User: The target is a bacterial deaminase reductase.

Target sequence: MPLLRVHNLAMSLDGYVAGPHQGLENPLGVGGERLHEWAFATPSFHGGEGRAGDAAGERGVDDDVVRRGETGIGATLMGRNMFSPVRGPWPDESWRGWWGPNPPFHHPVVVLTHHPRPSLTMEGGTTFRFVDDPDRALDLAFDAADGQDVRLGGGARTVQLYLRAGRVDELHLALVPIFLGAGERLFDDLDGGPTGFTCAELVSSATVTHVRLVRTGPDGPAAPDGSAGRDAAAARDAGGDAS

Starting binder: MKFLKLFPKNYEGIQFAFGEMMSAAFSQNDDEDAEFDPELYKQVKKLNDEFQEEAKELKEEKQ

The two are predicted to dock like this:
Amino acid sequence: MPLLRVHNLAMSLDGYVAGPHQGLENPLGVGGERLHEWAFATPSFHGGEGRAGDAAGERGVDDDVVRRGETGIGATLMGRNMFSPVRGPWPDESWRGWWGPNPPFHHPVVVLTHHPRPSLTMEGGTTFRFVDDPDRALDLAFDAADGQDVRLGGGARTVQLYLRAGRVDELHLALVPIFLGAGERLFDDLDGGPTGFTCAELVSSATVTHVRLVRTGPDGPAAPDGSAGRDAAAARDAGGDAS
Amino acid sequence: MKFLKLFPKNYEGIQFAFGEMMSAAFSQNDDEDAEFDPELYKQVKKLNDEFQEEAKELKEEKQ
Repeated sequence: MPLLRVHNLAMSLDGYVAGPHQGLENPLGVGGERLHEWAFATPSFHGGEGRAGDAAGERGVDDDVVRRGETGIGATLMGRNMFSPVRGPWPDESWRGWWGPNPPFHHPVVVLTHHPRPSLTMEGGTTFRFVDDPDRALDLAFDAADGQDVRLGGGARTVQLYLRAGRVDELHLALVPIFLGAGERLFDDLDGGPTGFTCAELVSSATVTHVRLVRTGPDGPAAPDGSAGRDAAAARDAGGDAS
Repeated sequence: MKFLKLFPKNYEGIQFAFGEMMSAAFSQNDDEDAEFDPELYKQVKKLNDEFQEEAKELKEEKQ
């Protein structure tokens, strides 16, 4: 079954996904770039095909996580801020996103916005479709993914919206062992945080711990490594019920 | 943007990262129905043009 995947969210030990004072001059806020340095060092972040910078690159678990985020994705779902941060109705319909004529997605993209506009066809296989209903946007993204997964892009409000709706199937956190002290928090506005997730993977490098959470059912998680519990929504695995 | 200096010398990697950064830049101001601000729009277009020029240079260096 195709999944809605958040991959990934970098977060400090004190729970910030960005530092204070985010803006055009400092998109991640004060100190927020420290949350992403692990990813920027990986070969796969550079496009996954060739390597920029050091030929040996940073290989290992961090690179595996970056590469996994690109694997099996047939469509992207994003909020309006990731396409255009300008407010109001579309003041300039010649605006076609941040990425020039050949965006890096190379698959269908659904943009969730209160102000739909005509779809865009870009070079390289990317399309943008603008939808004003969160449930319809996700349904269209899954249809466009044609049996592959949907990647839930940014921003934080869009991720929160689908977390509240119980629609996120997989959540990758990159937990960076630093303290930012202030900034943007993702989970405080979720009435005690998302429920029904099981930790399916917990692996670390010297600079970051990767936590992969998977949604397993309405009543609580079942760990994939034999923890107690029953996946209330799953059919049996080969020959039986999932544990 | 000094943050771009950490990015790969790779056209697609920089393009992907820039989209994520721009979403983050406006995370605290996500009311779509706010009044149109022409000066902000000029700043956004200028930033985008500068980024696209830098990305184009990276792509040409690989050719």

Expert: Every structure and every shift in binding discussed here is a computed prediction, and none has been checked by measurement.

User: How would predicted binding shift if the binder took on A24V?

Expert: It is predicted to weaken, so the starting design stays the parent. The backbone of binder Ala24 hydrogen-bonds to target Gln22, whereas valine loses that bond and only grazes target Pro27. Binder Ser23 also loses its bond to the target's Gly155 backbone, suggesting that the branched side chain unsettles this stretch of helix.

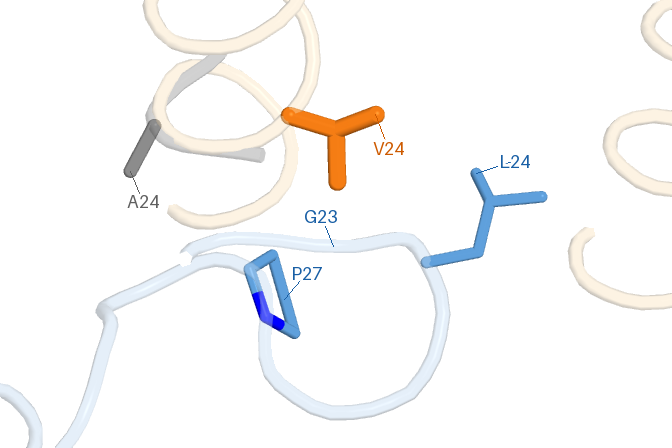
A24V near target Gly23, Leu24 and Pro27, with the old binder laid onto the new pose, the old side chain gray, the new one orange and target residues blue. These views use one predicted model apiece and draw its polar contacts as dashes; some don't hold up in repeat predictions, and the text doesn't count them.

User: Is the K9G/N48H variant predicted to bind more weakly than the parent, or more strongly?

Expert: Probably neither; the prediction is roughly equal, and the parent stays. Binder position 9 only brushes target His46, as lysine or glycine. Histidine at 48 rests against target Trp95 and Trp98 as asparagine does, but lacks its hydrogen bond to the Trp98 backbone, so that bond may be dispensable.

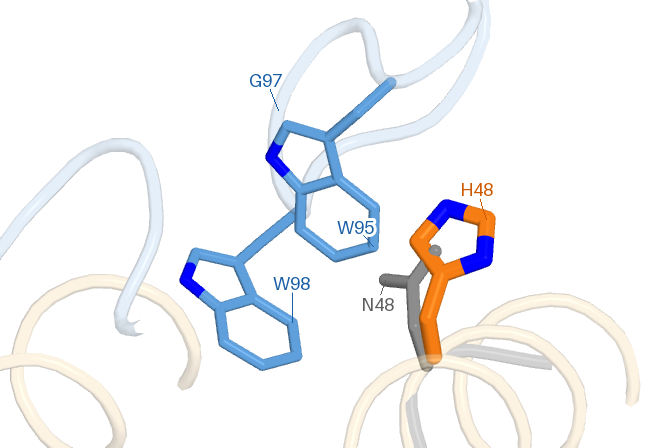
N48H beside target Trp95, Gly97 and Trp98.

User: Give me a call on A25E/F26Y: keep, cut or indifferent?

Expert: Cut; predicted binding worsens. Binder Ala25 nestles against target Gly23, Leu24 and Pro27, while glutamate touches Gln22 and Pro27. Tyrosine at 26 keeps the phenylalanine's contact with target Pro85 and adds Trp98, but loses Leu24 and Asn81. Both changes bring polar groups to a largely nonpolar patch, and either could be responsible.

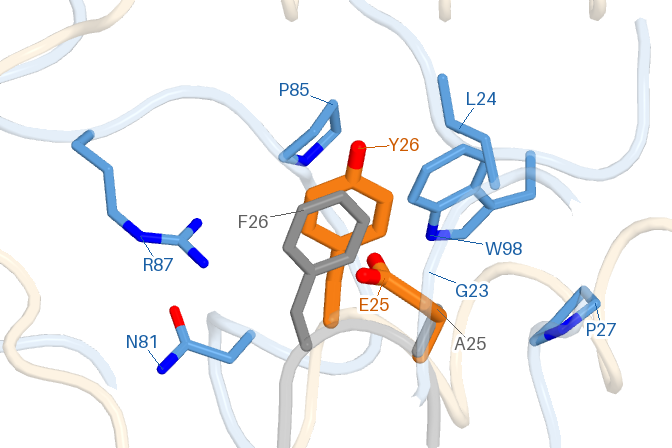
A25E and F26Y among target Gly23, Leu24, Pro27, Asn81, Pro85 and Trp98.

User: Where does P8N/N29W land relative to the parent?

Expert: Far below it in predicted binding, and the binder shifts on the target. Binder Pro8 lies against target Phe45 and His46, while asparagine finds no lasting partner. Asn29 of the binder makes a backbone hydrogen bond to target Arg87; tryptophan instead leans on Gln22 and Gly23. With both loop contacts gone together, neither change can be singled out.

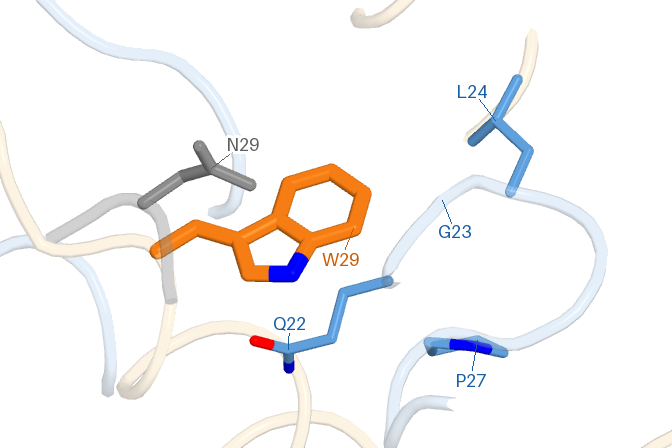
N29W near target Gln22 and Gly23, with the old binder laid onto the new pose.

User: Is the S23E variant expected to bind less well than the parent?

Expert: No, it is predicted to bind better, and it becomes the parent. Binder Ser23 touches target Met82 and hydrogen-bonds to the Gly155 backbone. Glutamate gives up that bond but lies against Asn81, Met82 and Gly155, bonding to Asn81 through both backbone and side chain. A carboxylate is a good hydrogen-bond acceptor, which plausibly suits this polar spot.

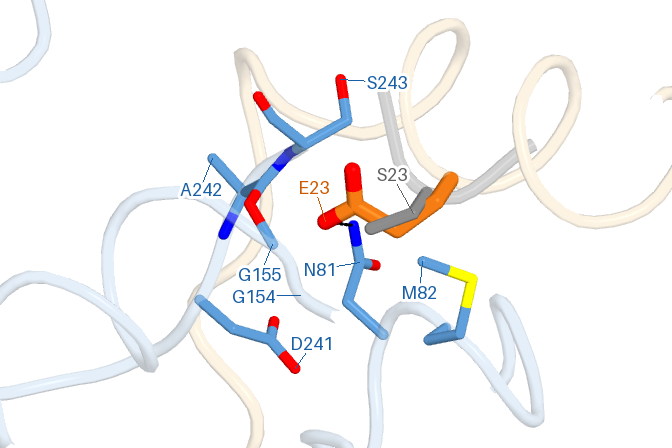
S23E beside target Asn81, Met82 and Gly155.

User: Is computed binding increased, decreased or unchanged with F7K/E32D?

Expert: Greatly decreased, by prediction, so both changes are dropped. Binder Phe7 lightly touches target Phe45, and lysine makes no stable contact. Nearby, binder Leu6 and Pro8 lose their contacts with target Glu33 and Phe45, respectively. Aspartate at 32 keeps the glutamate's salt bridge to target Arg80 and its hydrogen bonds to Gly88, Thr113 and His114, losing only contact with His115. That hints at position 7, though this pair cannot settle it.

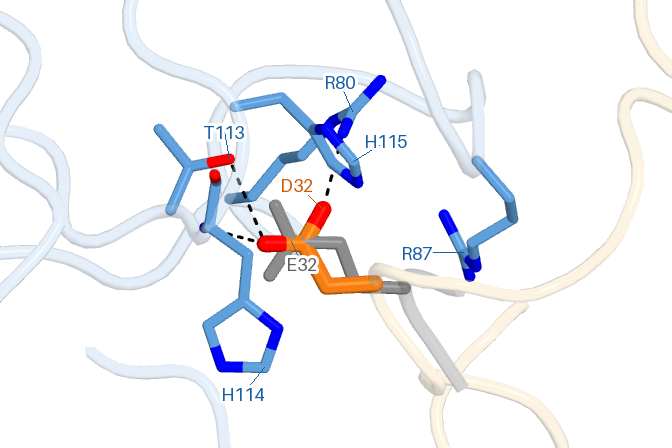
E32D among target Arg80, Thr113, His114 and His115.

User: What would Q43K/K62E do to predicted binding?

Expert: It is expected to strengthen, and both changes pass into the parent. Binder Gln43 only skims target Leu24, while lysine settles against it, presumably using the nonpolar stem of its side chain. Position 62 has no consistent target contact as lysine or glutamate. The Leu24 contact is the visible gain, but an indirect contribution from K62E remains possible.

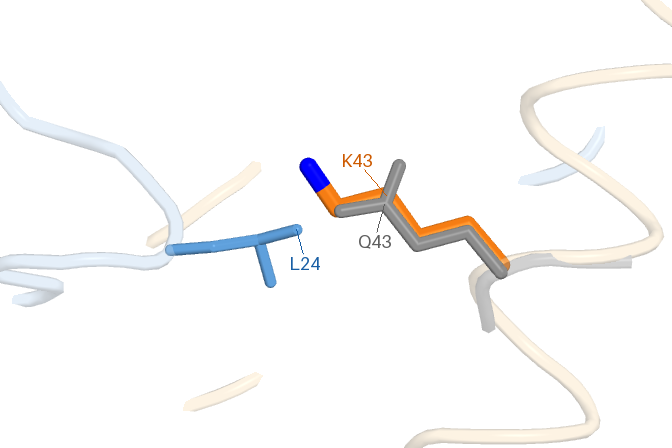
Q43K next to target Leu24.

User: With E32D by itself, is predicted binding weaker than the parent's, or stronger?

Expert: Neither; it is modelled as roughly equal, so Glu32 stays. The shorter acid still forms the salt bridge to target Arg80 and the hydrogen bonds to Gly88, Thr113 and His114, though it fits less closely against the histidines. Either acid seems to serve. This points to F7K as the main cost in the earlier pair, perhaps because a charge suits the target's aromatic patch poorly.

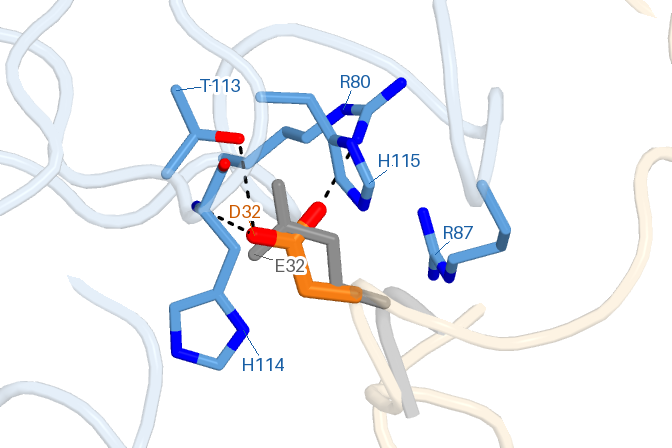
E32D beside target Arg80, Arg87, Thr113, His114 and His115.

User: Keep, cut or indifferent on Q28R/A34L?

Expert: Cut; predicted binding is far worse. In the parent, binder Gln28 hydrogen-bonds to target Gln22, and binder Ala34 sits against target Arg87 while pairing backbones with Gly88. The variant cannot be placed reliably on the target, so there are no new contacts to interpret. Either larger side chain might disturb the binder's loop.

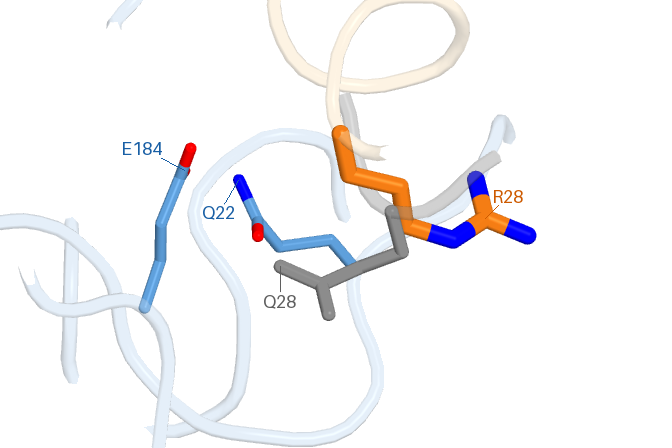
Q28R near target Gln22 and Glu184, with the variant laid onto the earlier design's pose.

User: Where does F26L/Q28P stand against the parent?

Expert: On par in predicted binding, and the parent stays. Leucine at binder position 26 keeps the phenylalanine's contact with target Pro85 and its backbone bond to Arg87, trading Leu24 for Trp98. Proline at 28 replaces the hydrogen bond to target Gln22 with simple contact. Unless the changes offset each other, neither the aromatic ring nor that bond appears essential.

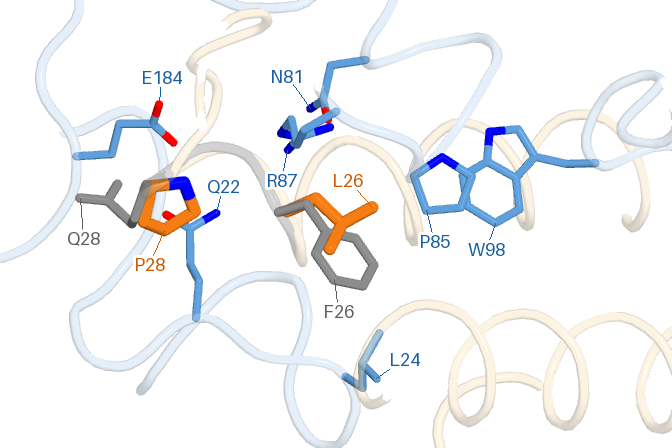
F26L and Q28P among target Gln22, Leu24, Pro85, Arg87 and Trp98.

User: Is M21F/Q28P predicted to bind less well than the parent?

Expert: Yes, less well according to the prediction, so it is dropped. Binder Met21 lies on target Pro27 and Leu28. Phenylalanine keeps both and reaches target Phe40, but the binder's own Phe7 loses touch with Phe40. Proline at 28 again rests on target Gln22 without the hydrogen bond. Since Q28P is tolerated alongside F26L, M21F is the likelier cause, perhaps because a rigid ring fits less well than flexible methionine.

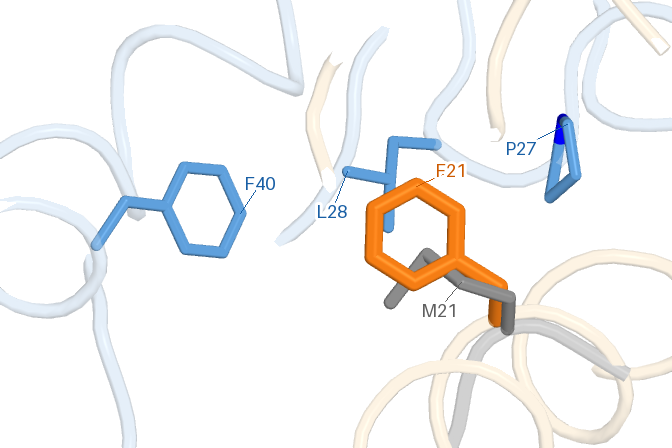
M21F beside target Pro27, Leu28 and Phe40.

User: How would you classify predicted binding with M21Y/F26W: increased, decreased or unchanged?

Expert: Decreased, as modelled, and the parent stays. Tyrosine at binder position 21 also adds target Phe40 to the methionine's contacts, and binder Phe7 again loses it. Tryptophan at 26 keeps target Leu24 and Pro85 and adds Trp98, while its backbone bond moves from Arg87 to Asn81. Binder Glu23 loses its own backbone bond to Asn81. The larger rings may displace their neighbours, though their effects cannot be separated.

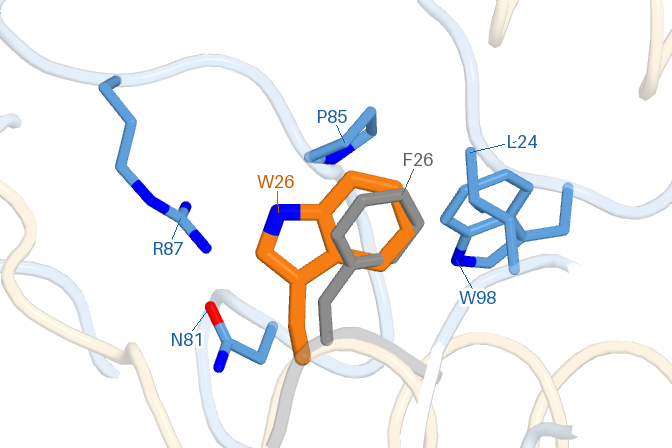
F26W among target Leu24, Asn81, Pro85, Arg87 and Trp98.

User: How would modelled binding shift with Q52G/E62Q?

Expert: It is expected to weaken, so neither change is kept. Binder Gln52 hydrogen-bonds to the backbone of target Trp98, whereas glycine has no persistent contact and also tends to destabilize helices. Binder Lys45, in the same helix, loses its contact with target Trp95. Position 62 stays clear of the target as either residue, making Q52G the more plausible cause.

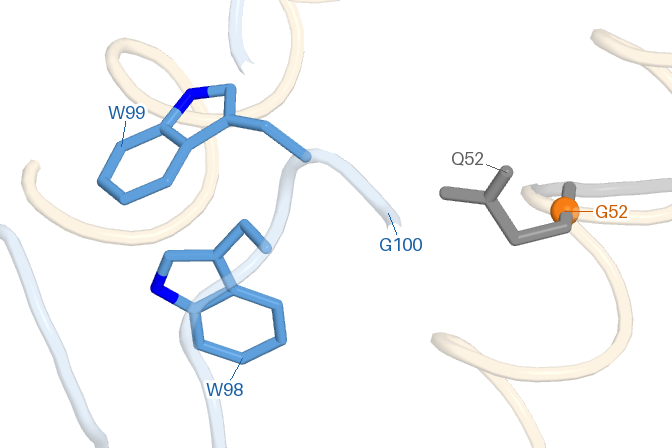
Q52G near target Trp98, Trp99 and Gly100.

User: Is E12W/E23D predicted to be weaker than the parent, or stronger?

Expert: Probably neither; predicted binding is about equal, and the parent stays. Binder Glu12 touches target Pro104 and hydrogen-bonds to His106. Tryptophan loses the bond but lies against Asn102, Pro104 and His106. Aspartate at 23 keeps the glutamate's bonds to target Asn81 and adds bonds to the Met82 and Gly155 backbones, consistent with this site accepting either acid.

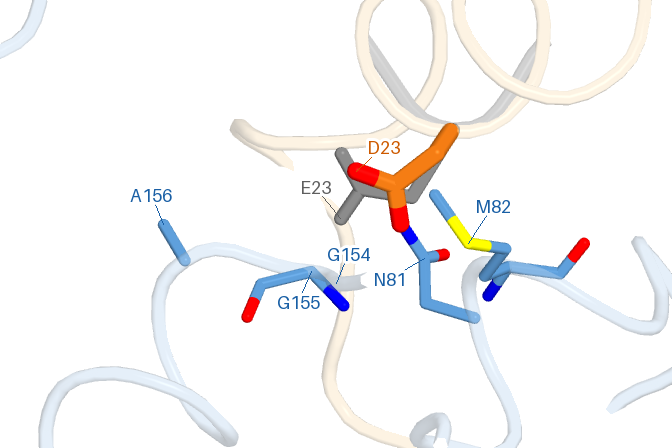
E23D beside target Asn81, Met82 and Gly155.

User: What is your call on Q28F/L47S: keep, cut or indifferent?

Expert: Cut; binding is expected to worsen sharply. Phenylalanine at binder position 28 loses the hydrogen bond to target Gln22 and lies against Glu184 instead. Serine at 47 still touches target Leu24 but offers much less nonpolar surface than leucine. Proline can be tolerated at 28 without that bond, so the ring's bulk or the thinner cover over Leu24 seems a better explanation.

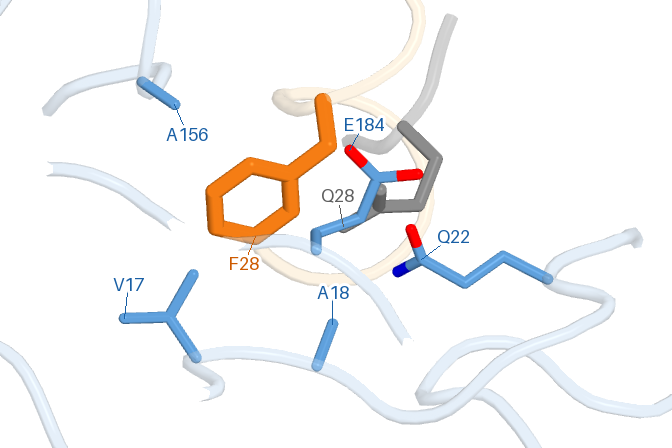
Q28F near target Gln22 and Glu184, with the old binder laid onto the new pose.

User: Which design comes out best overall?

Expert: The one carrying S23E/Q43K/K62E. It is predicted to bind far better than the starting design, with a confidently modelled interface.

Final binder: MKFLKLFPKNYEGIQFAFGEMMEAAFSQNDDEDAEFDPELYKKVKKLNDEFQEEAKELKEEEQ

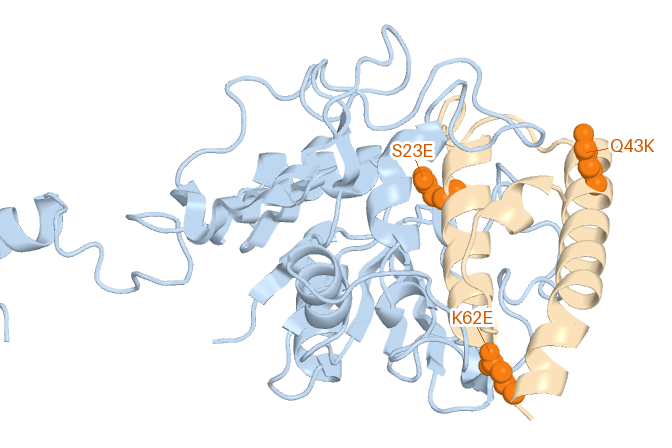
The whole final complex, with the target pale blue, the binder pale orange and side chains that differ from the start shown as orange spheres.

User: What does this target want from a binder?

Expert: The predictions favor acids at two binder positions: 23, facing target Asn81, Met82 and Gly155, and 32, facing target Arg80, Thr113 and His114. Glutamate or aspartate appears to serve at either.

They also favor nonpolar cover over target Leu24, Pro27, Leu28 and Pro85. The binder supplies it with flexible Met21, small Ala24 and Ala25, phenylalanine or possibly leucine at 26, Leu47 and the stem of Lys43. Binder Phe7 and Pro8 meet the target's aromatic patch around Phe40 and Phe45, while binder Val44, Asn48 and Gln52 line the patch formed by target Trp95 and Trp98.

The clearest thing to avoid is valine at binder position 24, followed by lysine at 7. On the less certain evidence of paired changes, the predictions also disfavor aromatic rings at 21, glycine at 52, and bulky replacements at loop positions 28, 29 and 34.